Scientist: The target is an acyl-CoA thioesterase from Eubacteriales: MGGYRTMNSKKAADSHTVMSEIVLLSSTNGSGRLFGGQIMSWMDIAGAICAKRHCGCEVVTVSVDHLSFIKPAMPNDVVVLTADLESVGNTSMKIRITAEIEPLGAGGTNERMLTSEAYFTYVAIGPDGRKHTVPRLEK

The starting antibody Fv, numbered sequentially along each chain, is: VH: QVQLQQPGAELVKPGASVKLSCKASGYTFTDYLIHWVKQRPGHGLEWIGEIYPEDGGTNYNEKIQKKATLTADKSSSTAFMQLSSLTSEDSAVYYCARSDDTYVFDVWGAGTTVTVSS VL: DILLTQSPAILSVSPGERVSFSCRASQSIIFLLHWYQQRTNGSPRLLIKYMSTLESGIPSRFSGSGSGTDFTLSINSVESEDIANYYCQQSATDITTFGSGTKLEIK

Modelled complex:
């Protein structure tokens, strides 16, 4: 044990992830709103990238919690997805994911409007297909 | 209490039409989608389509023959499905169900049994 | 169109046993798989959403797991009130589909 073990640790900022998407007509349901499956797929991608940046290996989504839909997104809206590592377990990573509408049109404000929020839990998977330990989260 | 109320049964003749109702209560009707699901014995659950009551926008299951026309009346908080040109294959229980844009059906009506017989 | 294949068609178990229901998708649906219970003469009731999230008011003996194309609903200690048909549903596309169902019987 000697005083110091070599622990792999990383800061939350090291894995911070931002994606931007434009809502296409092909991504809307028959009511003309962004289909929930599409926005959740975008959220999963952003979260998976964040998780991979932390653990350095493949990941799988094991749960989605506290998913909320606050404001519908419409065709031609710009949606910004932000993923931040909240906490880690032994092989797991809990990532807070937000989706926000970015107003880029007439009116002049750049205030983003929250449309969806969730916590995704990912598990790291090593090359042998088994769960893999993840770096500790350094504050 | 969030509820979707459906009449229990409809008896109709072949070739006729029927209009099924789904009355919502306990929530803001225009904030959610209303879906319709068909269940025949031995055939499981089949999604028919959805309506967004706020603007009347619809989406139908394009993989089945269209028999349904979906409408909504905001003033009565009631969604409707009209089934046309009925045959014995249309005899089923028809459910309405609520979701947000995720298509997770968190509230269901009790279903209307439609019997098509001469 | 995404086909959901449920197996077996019938599960017959004793009270207190653990039981698992299988649902397989014809293509990846990531985690967008939901489970419903339908008792005889009842309407479907949401049990599990997004693969593993237990709906409010559902007993903790129910759980869900899986990934991509292979999904499992489990009851860790079956009770007599659990006699029902169980259906999976995918919401990965705007044409949502259901599995054919698995009937749970208690010996």
């Amino acid at each position: 044990m000697g005083g110091y073990r070599t622990m792999n640790s990383k800061k939350a900022a090291d894995s911070h992830t931002v994606m931007s998407e434009i809502v296409l007509l092909s991504s809307t349901n028959g009511s003309g709103r962004l289909f929930g499956g599409q926005i959740m797929s975008w959220m999963d991608i952003a979260g998976a990238i964040c998780a991979k940046r932390h653990c350095g290996c493949e990941v799988v989504t094991v749960s989605v919690d506290h998913l909320s839909f606050i404001k519908p997104a419409m065709p031609n809206d710009v949606v910004v997805l932000t993923a931040d590592l909240e906490s880690v377990g032994n092989t797991s990573m809990k990532i807070r994911i937000t989706a926000e509408i970015e107003p880029l049109g007439a009116g002049g404000t750049n205030e983003r409007m929250l449309t969806s929020e969730a916590y995704f839990t990912y598990v790291a998977i090593g090359p042998d297909g088994r769960k893999h330990t993840v770096p500790r989260l350094e504050k | 209490q969030v509820q979707l109320q459906q009449p229990g049964a409809e008896l109709v003749k072949p070739g006729a039409s029927v209009k099924l109702s789904c009355k919502a209560s306990g929530y803001t009707f225009t904030d959610y989608l209303i879906h319709w699901v068909k269940q025949r014995p031995g055939h499981g659950l089949e999604w028919i389509g959805e309506i967004y009551p706020e603007d009347g926008g619809t989406n139908y299951n394009e993989k089945i023959q269209k028999k349904a026309t979906l409408t909504a009346d905001k003033s009565s908080s009631t969604a409707f499905m009209q089934l046309s040109s009925l045959t014995s294959e249309d005899s089923a229980v028809y459910y309405c169900a609520r979701s947000d844009d995720t298509y997770v059906f968190d509230v269901w009506g009790a279903g209307t049994t439609v019997t098509v017989s001469s | 169109d995404i086909l959901l294949t449920q197996s077996p068609a019938i599960l017959s178990v004793s009270p207190g046993e653990r039981v698992s229901f299988s649902c397989r998708a014809s293509q990846s649906i990531i985690f967008l798989l939901h489970w419903y219970q339908q008792r005889t003469n009842g309407s479907p009731r949401l049990l599990i959403k997004y693969m593993s999230t237990l709906e409010s008011g559902i007993p903790s003996r129910f759980s869900g797991s899986g990934s991509g194309t292979d999904f499992t609903l489990s009851i860790n200690s079956v009770e007599s009130e659990d006699i029902a048909n169980y259906y999976c549903q995918q919401s990965a596309t705007d044409i949502t589909t259901f599995g054919s169902g698995t009937k749970l019987e208690i010996k």

Colleague: All structures and binding effects here are computed and would need confirming by experiment.

Scientist: What does VL Ser91→Thr + VL Asp94→Ser do? In CDR-L3, Ser91 grazes target Phe35 and Gly37, and Asp94 rests against Phe35.

Colleague: The pair is expected to help, and this mutant becomes the current lead. Thr91 and Ser94 touch the target only lightly, while VH Tyr103 gains contact with target Asn29. Removing a negative charge beside an aromatic ring may contribute.

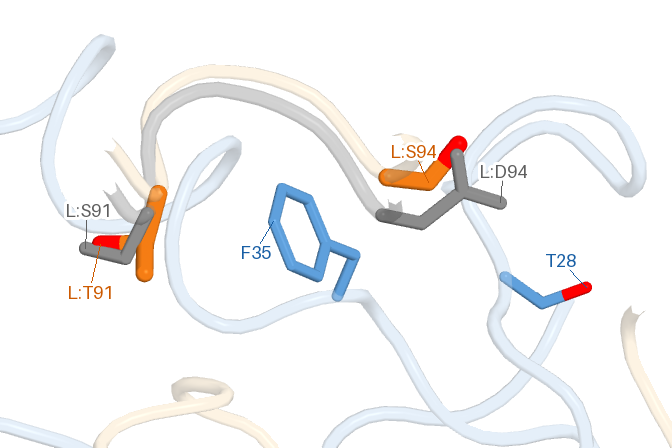
VL Asp94→Ser + VL Ser91→Thr near target Thr28 and Phe35, with old side chains gray, new ones orange and target residues blue. These views use one predicted model apiece and draw its polar contacts as dashes; a bond that most other predictions lack is treated as absent in the text.

Scientist: And VH Tyr52→Phe + VH Tyr103→Met + VL Met51→Ile? Tyr52 lies against target Ser31 and hydrogen-bonds to Arg33, Tyr103 meets Asn29 and Phe35, and Met51 meets Val62.

Colleague: They are predicted to be tolerated, with little change, so the current lead stays. Phe52 loses the hydrogen bond, Met103 retains only Phe35, and Ile51 just brushes target Thr61. VL Phe31 gains contact with Thr61, perhaps compensating.

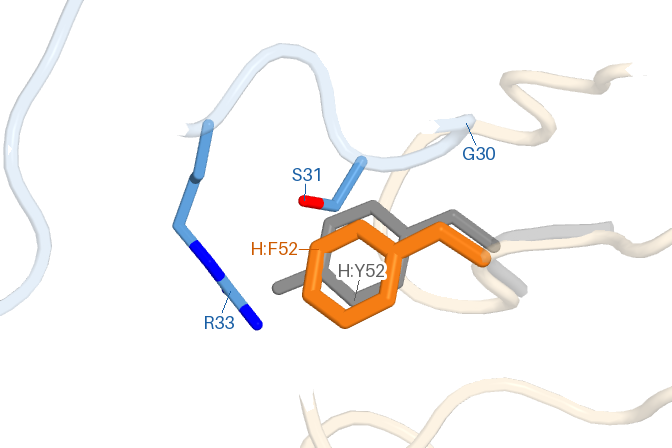
VH Tyr52→Phe beside target Gly30, Ser31 and Arg33.

Scientist: What about VH Tyr52→Trp + VH Thr58→Asn, both in CDR-H2? Tyr52 has those same contacts, and Thr58 skims target Gly30.

Colleague: Predicted affinity is higher, and both swaps carry forward. Trp52 covers target Ser31 and Arg33 without the hydrogen bond, and Asn58 still only skims Gly30. The broader ring might pack better, but neither swap is isolated.

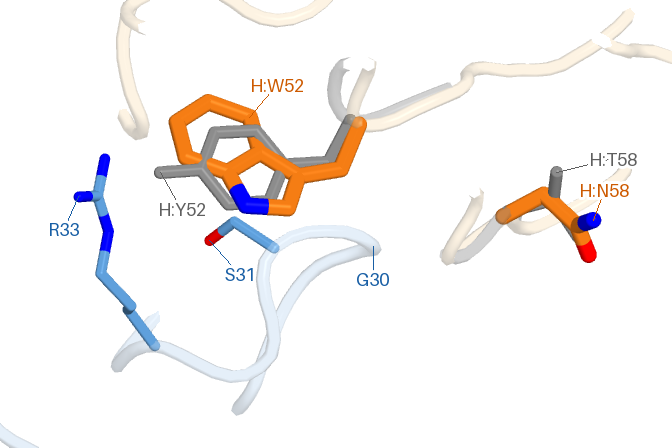
VH Tyr52→Trp + VH Thr58→Asn near target Gly30, Ser31 and Arg33.

Scientist: Take VH Gly57→Leu + VH Asn59→Asp + VL Phe31→Gly. The VH residues sit lightly by the target's Gly30 loop, while Phe31, in CDR-L1, contacts Met40, Asp44, Val64 and Phe120.

Colleague: That is expected to be a far weaker binder. Leu57 and Asp59 reach target Ser31 and Gly30, respectively, but Gly31 makes no lasting contact, and VH Thr102 leaves target Met40. Uncovering that largely hydrophobic patch is the likely cost.

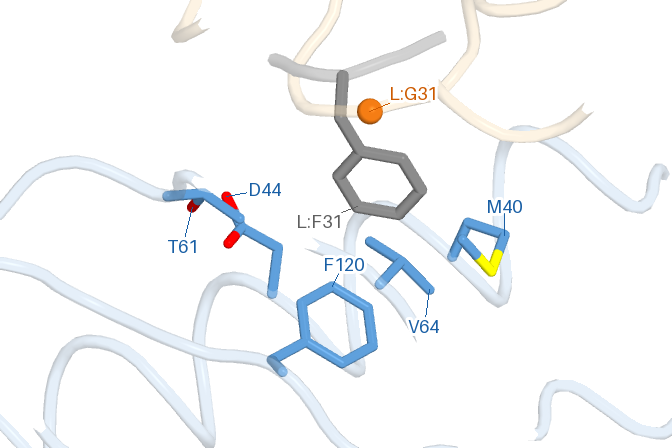
VL Phe31→Gly with target Met40, Asp44, Thr61, Val64 and Phe120.

Scientist: And VH Asn59→Arg + VL Phe31→Asn, at two of the same sites?

Colleague: Predicted affinity is much lower. Arg59 remains peripheral, Asn31 keeps only target Val64, and both VH Thr102 and VL Tyr50 lose target Met40. A small polar amide probably cannot replace the ring.

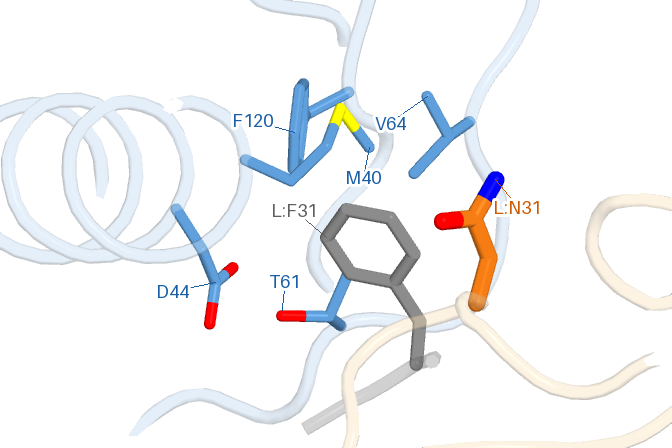
VL Phe31→Asn with target Met40, Asp44, Thr61, Val64 and Phe120.

Scientist: How about VH Trp52→Tyr + VH Asp101→Gln + VL Met51→Arg? Trp52 covers target Ser31 and Arg33, and Met51 touches Val62. Asp101, in CDR-H3, forms a salt bridge with Arg33 and hydrogen bonds with Asn29, Ser31 and the Gly36 backbone.

Colleague: This is predicted to boost binding and becomes the current lead. The pose shifts. Gln101 hydrogen-bonds to target Arg33 and pairs backbones with Phe69, Tyr52 reaches Pro72, and Arg51 bonds to the Thr61 backbone. VH Glu50 now supplies the salt bridge, while VH Asp31 and Tyr32 settle on target Ile70. Engaging the Phe69–Pro72 loop more fully plausibly explains the gain.

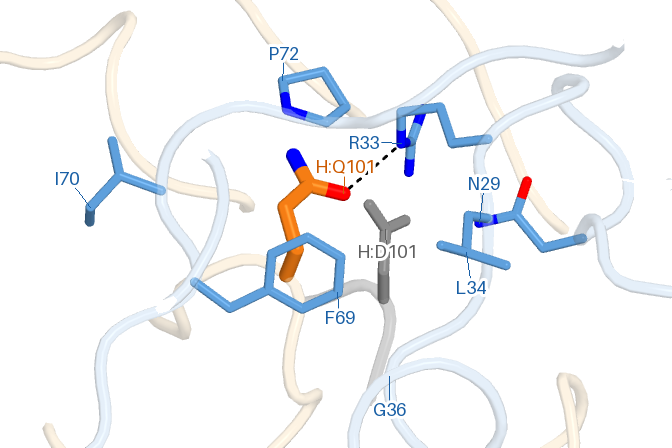
VH Asp101→Gln among target Asn29, Arg33, Gly36, Phe69, Ile70 and Pro72.

Scientist: What of VL Tyr50→Phe + VL Thr93→Asn? Tyr50, in CDR-L2, lies on target Met40, Val64 and Leu67, and Thr93 brushes Phe35.

Colleague: These are expected to hurt. Both positions keep their contacts, but VH Gln101 loses its bond to target Arg33, and VL Phe31 loses Thr61. Why these swaps would cause that is unclear.

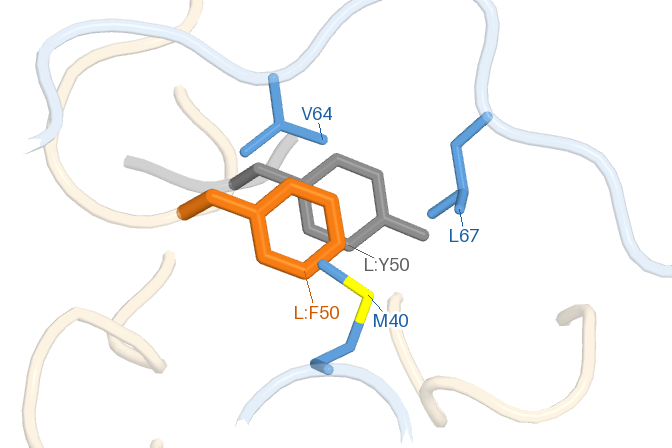
VL Tyr50→Phe against target Met40, Val64 and Leu67.

Scientist: Consider VH Tyr52→Ile + VL Tyr50→Leu. Tyr52 rests on target Arg33 and Pro72, and Tyr50 on the patch just described.

Colleague: The combination is predicted to be very damaging. Ile52 trades Pro72 for target Ser31, Leu50 holds only Val64, and VH Asp31 and Tyr32 leave Ile70. Shorter aliphatic side chains seem unable to span these surfaces.

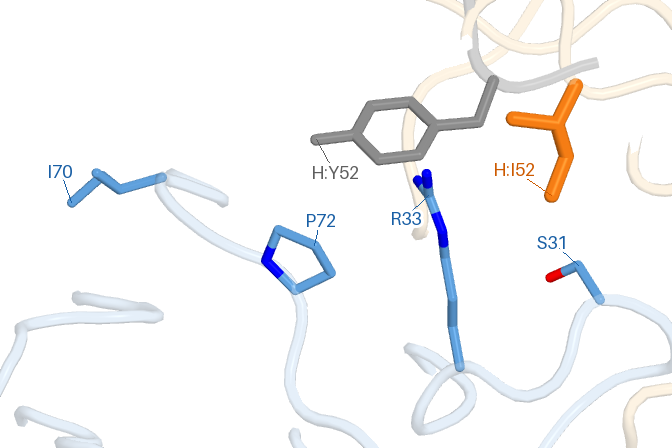
VH Tyr52→Ile near target Ser31, Arg33, Ile70 and Pro72.

Scientist: And VH Tyr103→Gly + VL Leu32→Asn + VL Ser94→Gly? Tyr103 hydrogen-bonds to target Asn29, Leu32 contacts Gly37 and Met40, and Ser94 contacts Asn29 and Phe35.

Colleague: Expect a weaker binder. Gly103 loses steady contact, and Asn32 and Gly94 merely graze their partners. New hydrogen bonds elsewhere apparently cannot repay those losses.

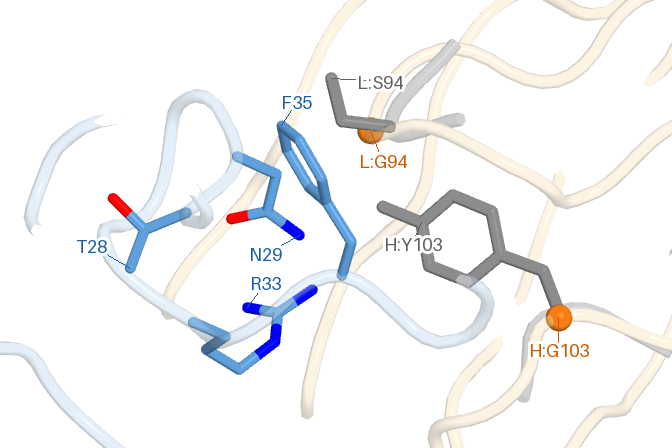
VL Ser94→Gly + VH Tyr103→Gly near target Thr28, Asn29, Arg33 and Phe35.

Scientist: What happens with VH Asn58→Ser + VL Phe31→Ile? Asn58 now pairs backbones with target Ser31, and Phe31 covers Met40, Asp44, Thr61, Val64 and Phe120.

Colleague: Predicted affinity is lower. Ser58 loses the backbone bond, and Ile31 reaches only Val64. Hydrophobicity alone may be insufficient without the ring's breadth.

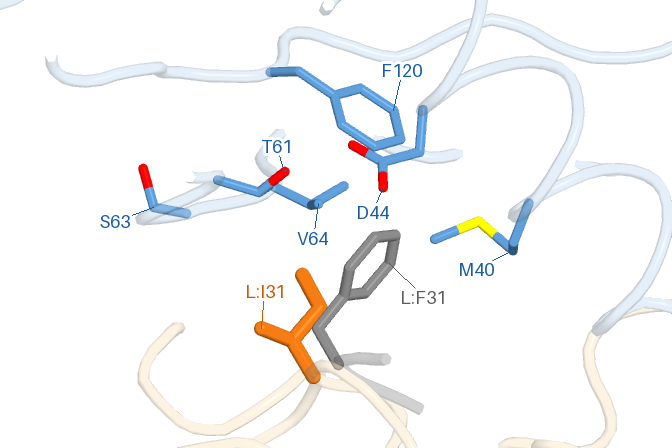
VL Phe31→Ile with target Met40, Asp44, Thr61, Val64 and Phe120.

Scientist: And VH Asp100→Ile + VH Tyr103→His? Asp100 hydrogen-bonds to the backbone of target Phe69 and touches Ile70, while Tyr103 bonds to Asn29.

Colleague: They are predicted to diminish binding. Ile100 lies against target Leu67 and Phe69, but its side chain cannot hydrogen-bond, and His103 has no stable contact. Losing both polar anchors, along with the hold on Ile70, probably outweighs the new packing.

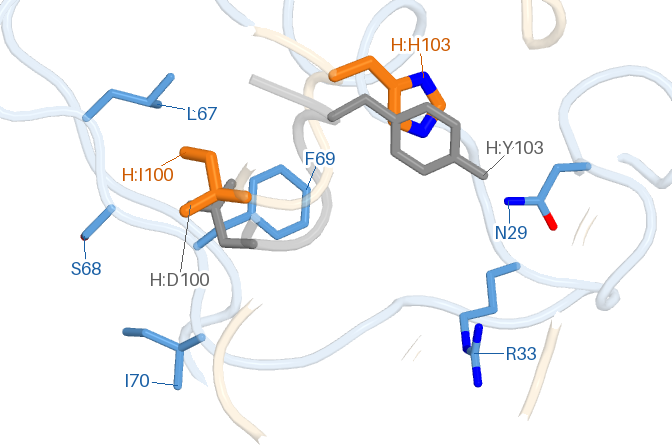
VH Asp100→Ile + VH Tyr103→His near target Asn29, Arg33, Leu67, Phe69 and Ile70.

Scientist: What about VH Asn58→His + VH Gln101→Glu + VL Ser94→Trp? Asn58 bonds to target Ser31, Gln101 engages Arg33, Phe69 and Pro72, and Ser94 touches Asn29 and Phe35.

Colleague: That set is expected to hurt badly. His58 loses the backbone bond, and Trp94 adds target Gly30. Glu101 forms a salt bridge with Arg33 and pairs with the Gly36 backbone instead of Phe69, much as Asp101 did, while VH Asp31 and Tyr32 release Ile70. An acid here may draw CDR-H3 toward its earlier arrangement.

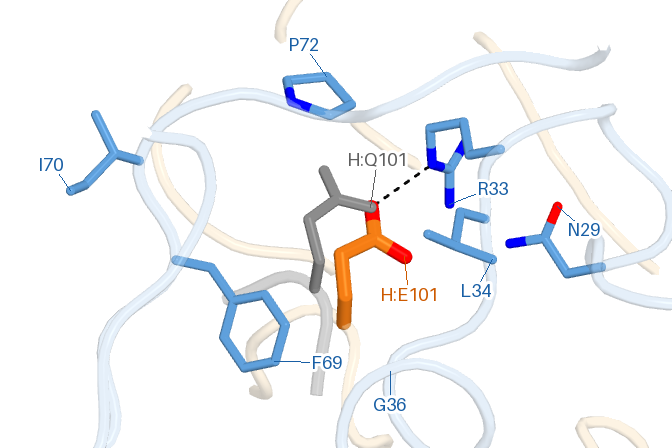
VH Gln101→Glu among target Asn29, Arg33, Gly36, Phe69, Ile70 and Pro72.

Scientist: How does VH Asn59→Glu + VL Thr93→Tyr fare? Asn59 contacts target Asn29 and bonds to the Gly30 backbone, and Thr93 brushes Phe35.

Colleague: It is predicted to be damaging. Both positions keep their contacts, though VH Asn58 loses its bond to target Ser31. The contacts explain little beyond that.

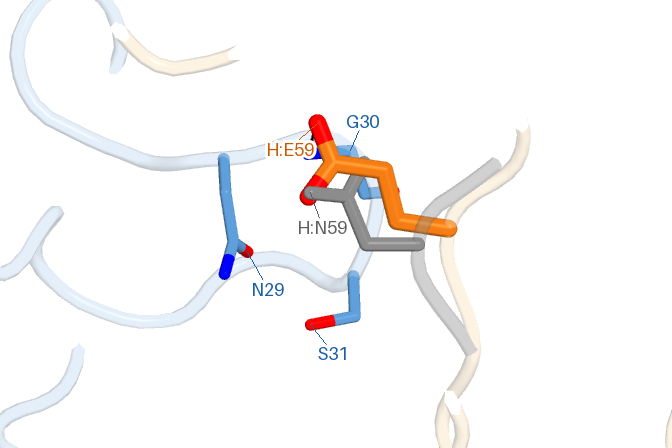
VH Asn59→Glu beside target Asn29, Gly30 and Ser31.

Scientist: And VH Asp100→Asn + VL Phe31→Leu? Asp100 holds target Phe69 and Ile70, and Phe31 covers the patch around Met40.

Colleague: Predicted affinity is far lower. Asn100 still touches Phe69 but loses the hydrogen bond and Ile70, and Leu31 retains only target Asp44 and Thr61. Either could be responsible, though no replacement for Phe31 has matched its coverage.

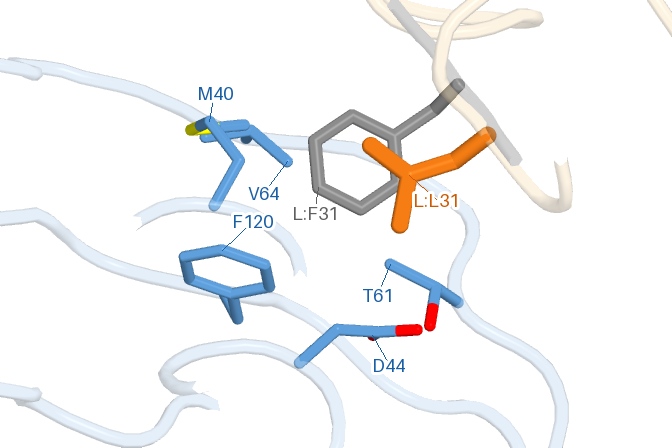
VL Phe31→Leu with target Met40, Asp44, Thr61, Val64 and Phe120.

Scientist: What about VH Tyr52→Trp + VL Ile30→Tyr? Tyr52 rests on target Arg33 and Pro72, and Ile30 skims Ser41.

Colleague: This is expected to be a much weaker binder. Both positions keep their partners, but VH Asp31 and Tyr32 leave target Ile70, and VH Asn58 loses its bond to Ser31. Trp52 belonged to an earlier improvement, so it may suit the shifted pose less well, or Tyr30 may be the problem.

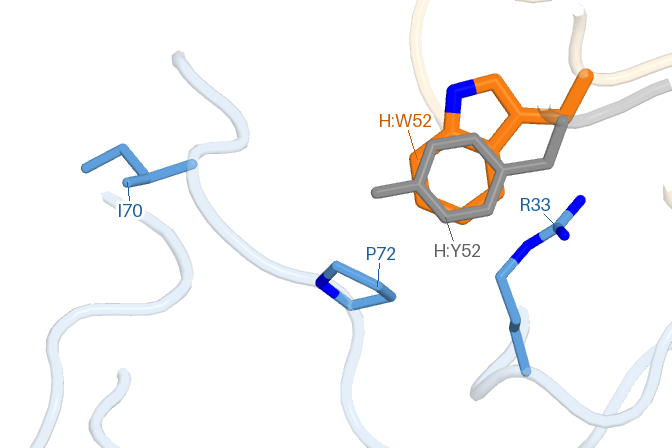
VH Tyr52→Trp near target Arg33, Ile70 and Pro72.

Scientist: Which design is best overall?

Colleague: The current lead, with VH Thr58→Asn + VH Asp101→Gln + VL Met51→Arg + VL Ser91→Thr + VL Asp94→Ser. Its predicted affinity is far higher than the start's, and its interface is confidently modelled: VH: QVQLQQPGAELVKPGASVKLSCKASGYTFTDYLIHWVKQRPGHGLEWIGEIYPEDGGNNYNEKIQKKATLTADKSSSTAFMQLSSLTSEDSAVYYCARSDQTYVFDVWGAGTTVTVSS VL: DILLTQSPAILSVSPGERVSFSCRASQSIIFLLHWYQQRTNGSPRLLIKYRSTLESGIPSRFSGSGSGTDFTLSINSVESEDIANYYCQQTATSITTFGSGTKLEIK

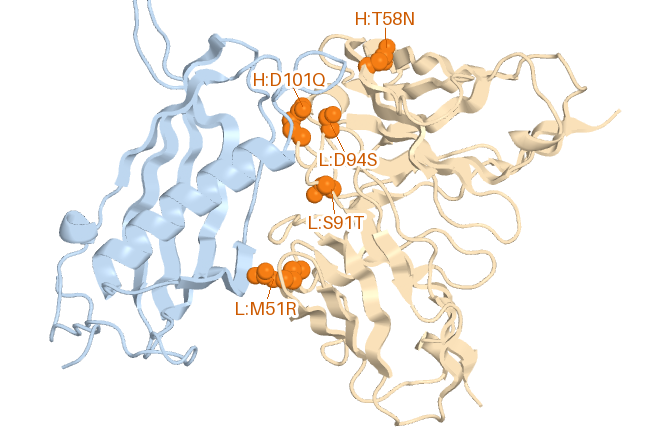
The final complex, with the target pale blue, the binder pale orange and side chains that differ from the start as orange spheres.

Scientist: So what does this target want from a binder?

Colleague: The predictions favor aromatic rings at VL Phe31 and Tyr50, with VL Leu32 alongside, over the target's surface around Met40 and Val64. VL Arg51, Ser52 and Thr53 hydrogen-bond to the backbone of the strand there.

On the target's Phe69–Pro72 loop, they favor VH Asp100 and neutral Gln101 for hydrogen bonds, VH Tyr52 against Pro72, and VH Asp31 and Tyr32 on Ile70, with VH Glu50 balancing target Arg33. Polar VH Asn58, Asn59 and Tyr103 and small VL Ser94 suit the target's Asn29–Ser31 loop.

They disfavor replacing those aromatic rings with smaller side chains at VL 31, VL 50 or VH 52, an acid at VH 101, and changes that release target Ile70. Every swap comes in combination, so each single-position preference remains an inference.